# Editing a minibinder against a Tox-MPTase4 domain-containing protein

Target, a Tox-MPTase4 domain-containing protein from Chryseobacterium sp. FH2 (possibly a single domain of it): MFLRDDATELTIQHEMWHIDDFKKLGFTEYHNTPNWQLEELVWERVWKQKHRWTQEEILESYKYYLTECRKQGGIPKLVEELEKTIK

Starting design, a 93-residue minibinder: SSSVVIAILRLAADYGDSLSPESVIRFLLEQVPDPDNEELRRIVERAFRIVRRKRGLISAKYVAYFALFAIGKAFKNDPDVQEAAEKIYNRLQ

Backbone model:
Amino acid sequence: MFLRDDATELTIQHEMWHIDDFKKLGFTEYHNTPNWQLEELVWERVWKQKHRWTQEEILESYKYYLTECRKQGGIPKLVEELEKTIK
Amino acid sequence: SSSVVIAILRLAADYGDSLSPESVIRFLLEQVPDPDNEELRRIVERAFRIVRRKRGLISAKYVAYFALFAIGKAFKNDPDVQEAAEKIYNRLQ
């Protein structure tokens, strides 16, 4: 029995949260929303439910969110606790 | 072929209860005319992981939404596919 594929449980949940937002926003609005904002919505859920994830998973998700913001000129909602951990 | 992709999306919307989530995703993969379309391939591969991990826990409606999500991203520059996909999306709502 394989214990896992290449995906973590957080990675699976991440994609499912995008689908939840797709259902809520509607087809046109979702596809017109900047990607960094869609990633922010998912990041907020990761942080709100941080007890479900390892510190490593949380940091990887946070760094990914920051990267998407920088790519598109978005202004990230920083978490002081995590900023201290990164540096 | 945009018309085949649209037919598959309609099939998933109309007959999702009669089709397995894995079959719908597999049919979509078989219709990708460019196997080097990395964005579509990654999205579809993630769909396989979700369906495999959540076997028996996700609905046909969820699969239809995911298929529409993936197609909307993969064919964002094809207005005929976008229009047809949005019509199917609205039928699910």

The site is a mostly helical surface beside the target's N-terminal loop. In the starting design, binder helix 3 forms salt bridges with target E9 and E15, helix 4 covers the largely hydrophobic patch of target M16, I19, F22 and Y30, and helix 5 lies against target F27. All structures and binding effects here come from prediction, with none measured in a laboratory.

Edits always refer to binder residues. Each mutant is built on and compared with the current lead, initially the starting design.

## 1. Y62W/A85W

Predicted affinity falls steeply for Y62W/A85W. In the current lead, Y62 rests on target M16 and I19, and A85 on target F27. The mutant cannot be placed reliably, so its contacts are unknown. Two bulky indoles may be more than the interface can hold, though either could be responsible. Neither edit is kept.

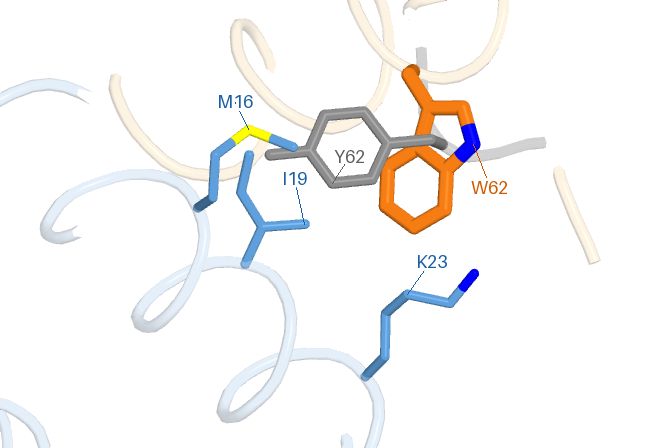
Y62W near target M16, I19 and K23, with the old side chain gray, the new one orange and target residues blue, as in all close-ups. Each close-up shows one of several predicted models, with close polar atoms joined by dashes; some don't hold up in repeat predictions, and the text doesn't count them.

## 2. R52L/E86Q

R52L/E86Q is expected to reduce affinity. Position 52 makes no consistent contact as arginine or leucine. Q86 retains the glutamate's packing against target F27 and hydrogen bond to target T28, while binder R46 gains contact with target L3. Both edits remove a charge, but the contacts do not explain the decline. The current lead stays.

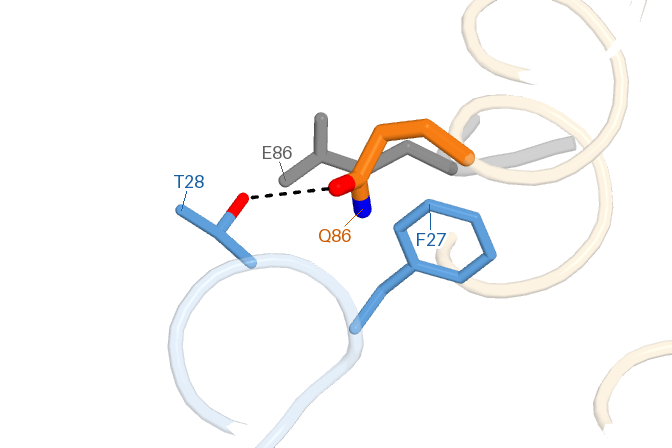
E86Q beside target F27 and T28.

## 3. L68W/A85V

L68W/A85V is predicted to destabilize the complex severely. L68 originally sits against target F22 and A85 against target F27, and the mutant has no dependable binding pose. Both edits add bulk beside target rings, so crowding is plausible. Valine also suits a helix less well than alanine. The pair is discarded.

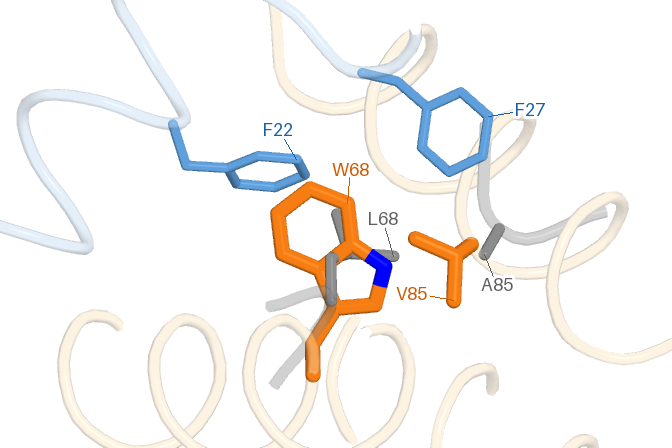
L68W and A85V with target F22 and F27.

## 4. R46K/E86Y/Y89R

R46K/E86Y/Y89R is expected to be a much weaker binder. The edits replace the arginine that pairs with target E15, the glutamate that hydrogen-bonds to target T28, and a tyrosine that meets target F22, K23, G26 and F27 through packing and backbone hydrogen bonds. No trustworthy pose emerges. Putting a charge in place of that ring could be costly, but the effects cannot be separated. None is retained.

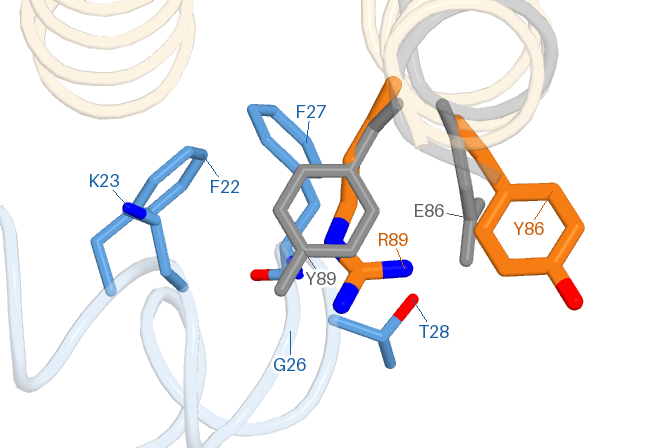
Y89R and E86Y near target F22, K23, G26, F27 and T28.

## 5. R49L/A85M

With R49L/A85M, predicted affinity decreases. R49 has no persistent target contact, and L49 only grazes target L3, R4 and I12. M85 lies against target F27, as the alanine does. The longer side chain reaches no new partner and may fit awkwardly, although the contacts show no clear cause. The current lead is unchanged.

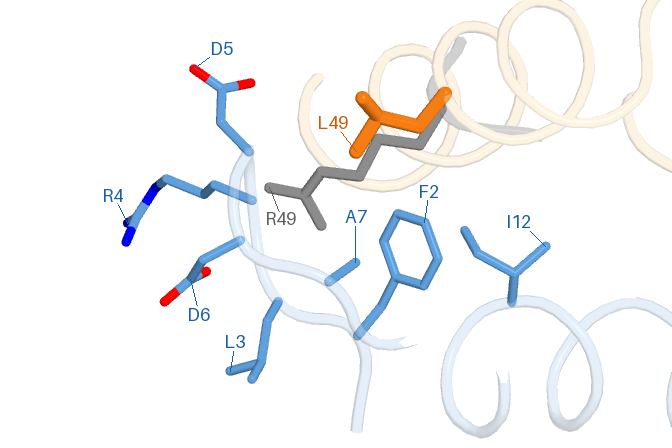
R49L beside target residues F2 through A7 and I12.

## 6. F66S/Y89L

F66S/Y89L is expected to reduce affinity sharply. F66 normally covers target I19, and Y89 spans target F22, K23, G26 and F27. The mutant's placement is too uncertain to read contacts from. Serine offers little nonpolar surface and leucine lacks a flat face, so losing either ring could matter. Both edits are dropped.

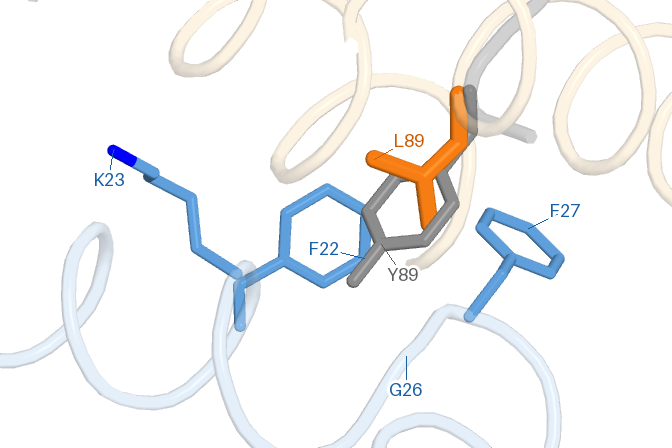
Y89L with target F22, K23, G26 and F27.

## 7. R49I/Y89F

Predicted affinity rises for R49I/Y89F. F89 gives up the tyrosine's hydrogen bonds to the target backbone but packs against target F22, K23, G26 and F27, and binder Q93 now bonds to the backbone of target K23. I49 brushes target R4, A7 and I12, where the arginine had no steady partner. The ring at 89 appears to matter more than its hydroxyl, although the gain cannot be assigned to one edit. This mutant becomes the current lead.

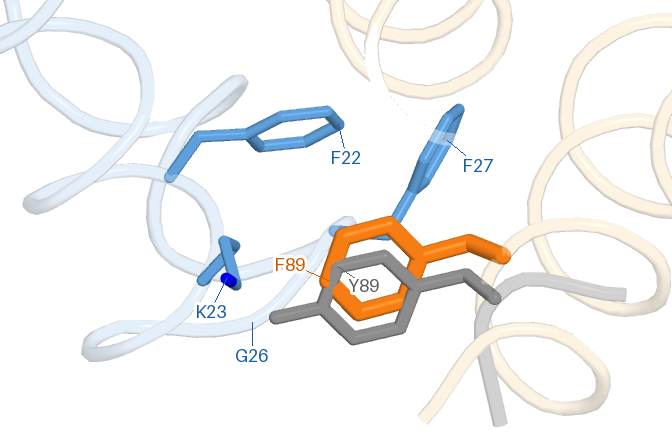
Y89F among target F22, K23, G26 and F27.

## 8. E45A/Y62F/F89T

E45A/Y62F/F89T is predicted to destabilize the complex greatly. E45 has no regular target partner, Y62 lies on target M16 and I19, and F89 covers the patch from target F22 to F27. The mutant yields no reliable pose. Removing a whole ring at 89 seems more disruptive than removing a hydroxyl at 62, but neither is tested alone. The current lead stands.

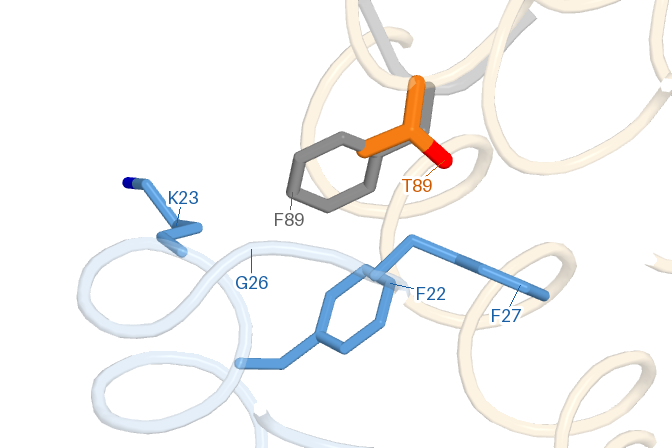
F89T near target F22, K23, G26 and F27.

## 9. I49W/A85F

For I49W/A85F, predicted affinity falls a long way. Large aromatics replace an isoleucine that skims target R4, A7 and I12 and an alanine that abuts target F27. The resulting binding mode is uncertain. Every enlargement at 85 so far belongs to a mutant with lower predicted affinity, suggesting limited room there. Neither edit carries forward.

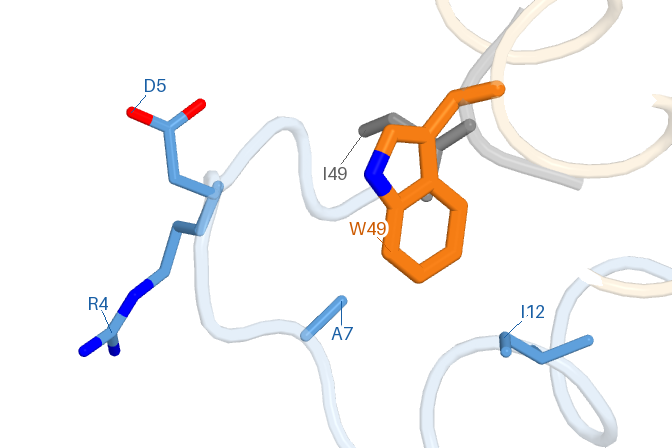
I49W beside target R4, D5, A7 and I12.

## 10. Q82D/F89I

Q82D/F89I is expected to be a far weaker binder. Q82 and F89 both contact target F27 in the current lead, and the mutant has no credible pose. Short, charged aspartate is a poor partner for a phenyl face, and branched isoleucine may not cover the patch as a ring does. The pair is set aside.

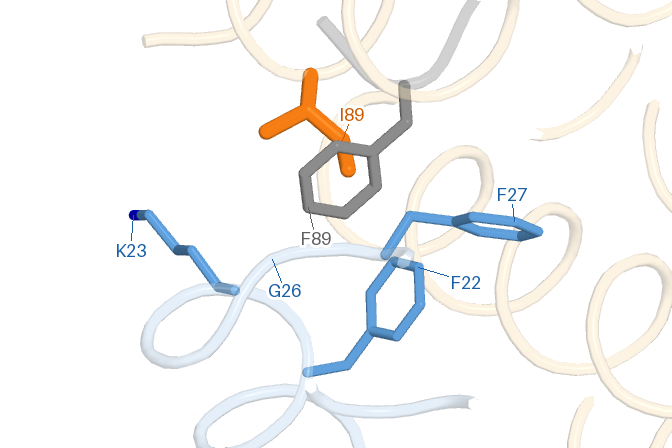
F89I with target F22, K23, G26 and F27.

## 11. F69Y/F89A

Predicted affinity decreases drastically with F69Y/F89A. F69 sits among target H18, I19, F22 and Y30, while F89 also meets target F22. New contacts cannot be assigned with confidence. A hydroxyl at 69 might be hard to bury, but stripping 89 to a methyl group could account for the loss by itself. Both edits are rejected.

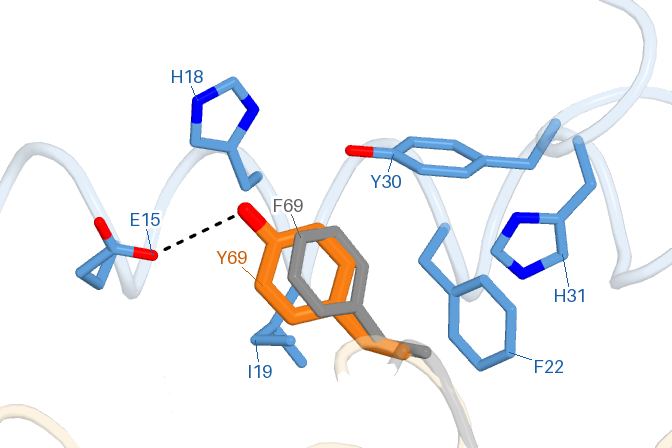
F69Y near target E15, H18, I19, F22, Y30 and H31.

## 12. F66Y/F69M/A85G

F66Y/F69M/A85G is expected to enhance affinity. M69 keeps the phenylalanine's contacts with target H18, I19, F22 and Y30 and adds a backbone hydrogen bond to target H31. Y66 stays on target I19 but leaves target E15, and G85 only just reaches target F27. Binder L68 now meets target F27, and binder K73 makes its own backbone hydrogen bond to target H31. Binder I50 loses target M16, and binder Q93 loses its bond to target K23.

A flexible methionine and a smaller residue at 85 may together let helix 4 settle nearer target F27 and H31. All three edits enter the current lead.

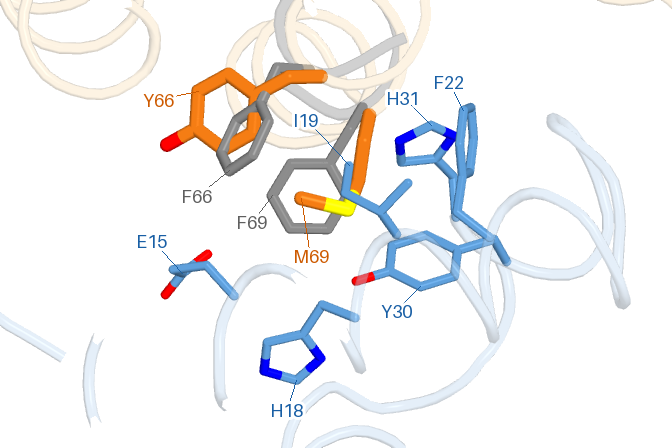
F69M and F66Y with target E15, H18, I19, F22, Y30 and H31.

## 13. K54M/F89W

K54M/F89W is predicted to destabilize the complex. M54 preserves the lysine's packing on target I12 and M16 but cannot form its salt bridge with target E9. Binder R53 also loses a hydrogen bond to the backbone of target D5. W89 touches the same residues as F89, so the lost polar contacts are a plausible cause, though the larger ring may contribute. The current lead is retained.

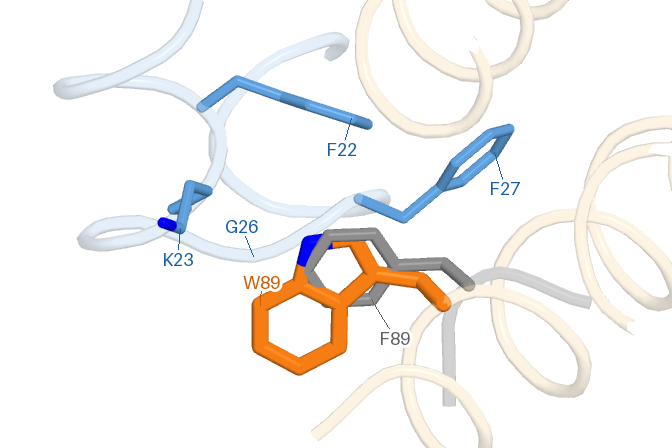
F89W beside target F22, K23, G26 and F27.

## 14. R53N/Y65W/M69V

R53N/Y65W/M69V is expected to be a weaker binder. R53 pairs with target E9, bonds to the backbone of target D5 and A7, and packs against target I12, whereas N53 meets only target T8. V69 keeps target F22, Y30 and H31 but loses H18 and I19. W65 adds target I19 to the tyrosine's contacts with target F22 and K23.

Elsewhere, binder R42 gains a salt bridge with target E68 but approaches the like-charged target K71. Binder K73 trades its bond to target H31 for packing, and binder K54 and E86 lose their links to target M16 and T28, respectively. The shorter side chains at 53 and 69 probably give up more than W65 supplies. No edit is kept.

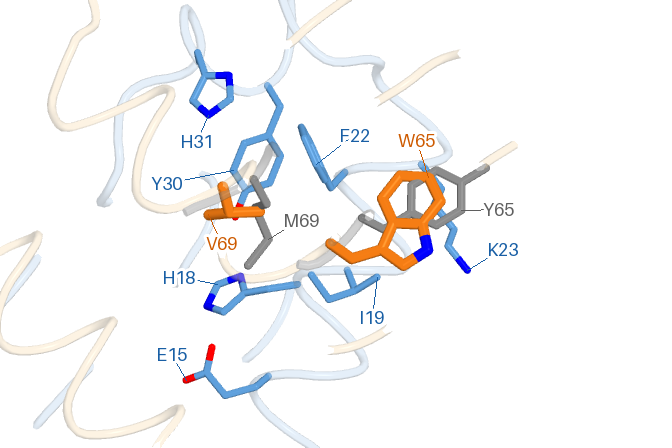
M69V and Y65W near target H18, I19, F22, K23, Y30 and H31.

## 15. R46S/L68V

With R46S/L68V, predicted affinity increases. R46 forms a salt bridge with target E15 and bonds to the backbone of target M1. S46 instead lies against target L3 and bonds to its backbone. Binder E39 and R42 gain contact with target F2, while binder I50 leaves target E15. V68 meets target F22 and F27, as the leucine does.

Serine may make room for the target's N-terminal loop to lie along helix 3, though a contribution from valine cannot be excluded. The mutant takes over as the current lead.

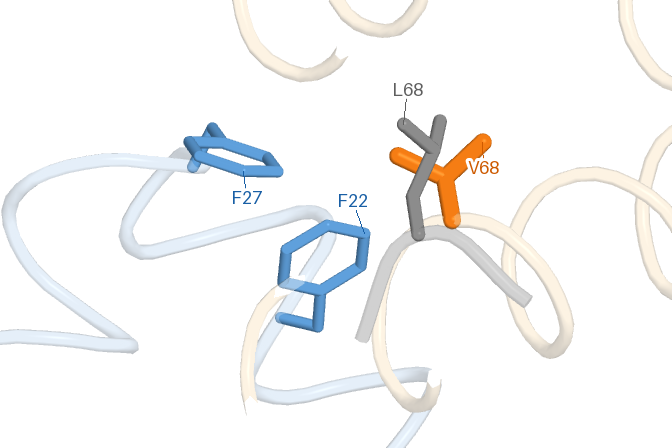
L68V against target F22 and F27.

## 16. E39I/E86Y

E39I/E86Y is expected to reduce affinity greatly. In the current lead, E39 touches target F2, and E86 touches target F27 and hydrogen-bonds to target T28. The mutant cannot be positioned with confidence. E86Y also appears in mutant 4, with a similar outcome, which casts suspicion on a bulky ring here without isolating it. Both glutamates stay.

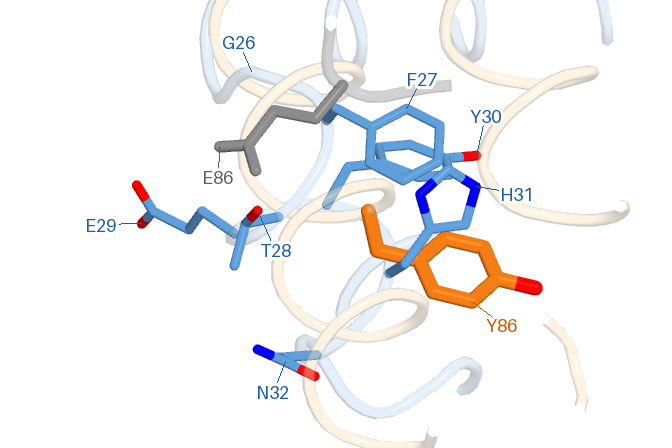
E86Y, with the mutant laid onto the earlier design's pose, near target G26 through N32.

## 17. E39K/Q82M

Predicted affinity is essentially unchanged by E39K/Q82M. K39 has only a glancing contact with target F2, where the glutamate packs against it. M82 keeps the glutamine's contact with target F27 and adds target H31. The edits may offset each other, or both may be tolerated. The current lead remains in place.

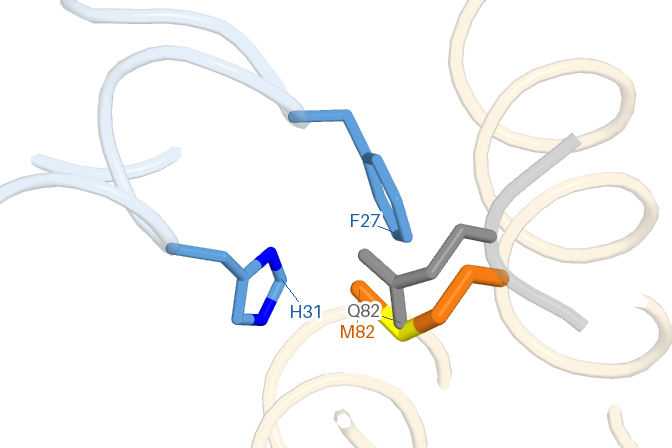
Q82M beside target F27 and H31.

## 18. S46W/R52S/I58A

S46W/R52S/I58A is predicted to destabilize the complex strongly. W46 contacts target A7, I12 and E15 in place of the serine's packing and hydrogen bond with target L3. S52 loses the salt bridge that R52 makes with target D5 in the current lead, and A58 loses a faint contact with target M16. Binder Y65 gains target I19, but binder E39 and R42 release target F2, and binder I50 releases target L3. The indole probably displaces the N-terminal loop, with the missing salt bridge adding to the cost. The edits are not adopted.

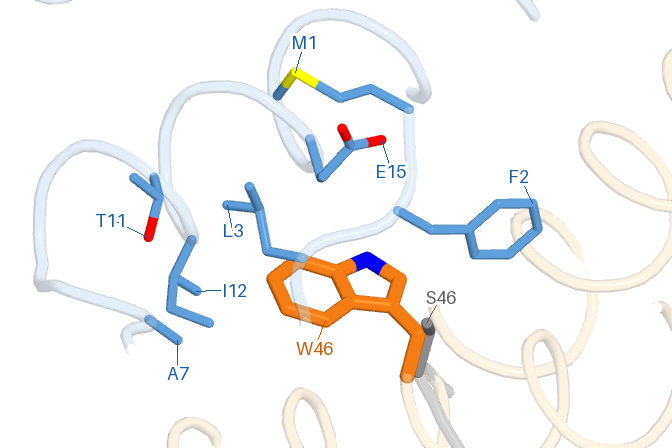
S46W near target M1, F2, L3, A7, I12 and E15.

## The final design

Mutant 15 is the best overall, carrying R46S/R49I/F66Y/L68V/F69M/A85G/Y89F. It has a confidently modelled interface and is expected to be a much stronger binder than the starting design.

Final sequence: SSSVVIAILRLAADYGDSLSPESVIRFLLEQVPDPDNEELRRIVESAFIIVRRKRGLISAKYVAYYAVMAIGKAFKNDPDVQEAGEKIFNRLQ

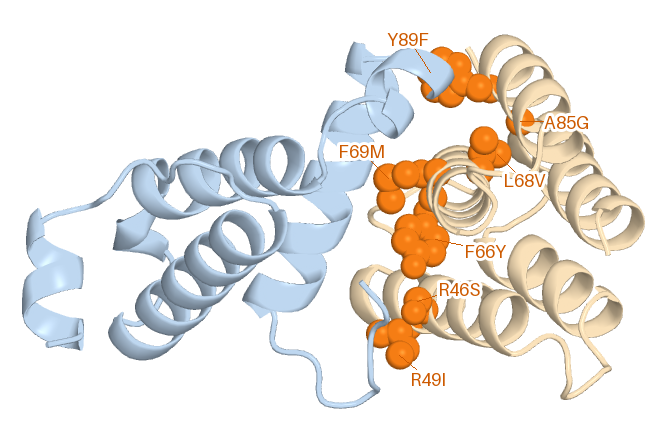
The final complex, with the target pale blue, the binder pale orange and side chains that differ from the start as orange spheres.

## What this target wants

Since every mutant combines edits, preferences at single positions are inferences. Around target F22 and F27, the predictions favor a phenyl ring at binder 89, very little bulk at 85, a compact hydrophobic residue at 68, and glutamate at 86 to bond with target T28. Position 82 appears to accept glutamine or methionine.

Along helix 4, they favor a long, flexible nonpolar side chain at binder 69, reaching target H18, I19, F22 and Y30. Binder tyrosines 62, 65 and 66 cover target M16 to K23, with Y62 also bonding to target D20, while binder K73 links to target H31 and N35.

On helix 3, the favored design has long positive side chains at binder 52, 53 and 54, facing target D5 and E9. A small serine at 46 and isoleucines at 49 and 50 accommodate target L3, and the adjacent target F2 rests on binder E39 and R42.

The predictions argue against non-aromatic residues at 89, anything larger than alanine at 85, tyrosine at 86, tryptophan at 46, and removing the charges that face target D5 and E9.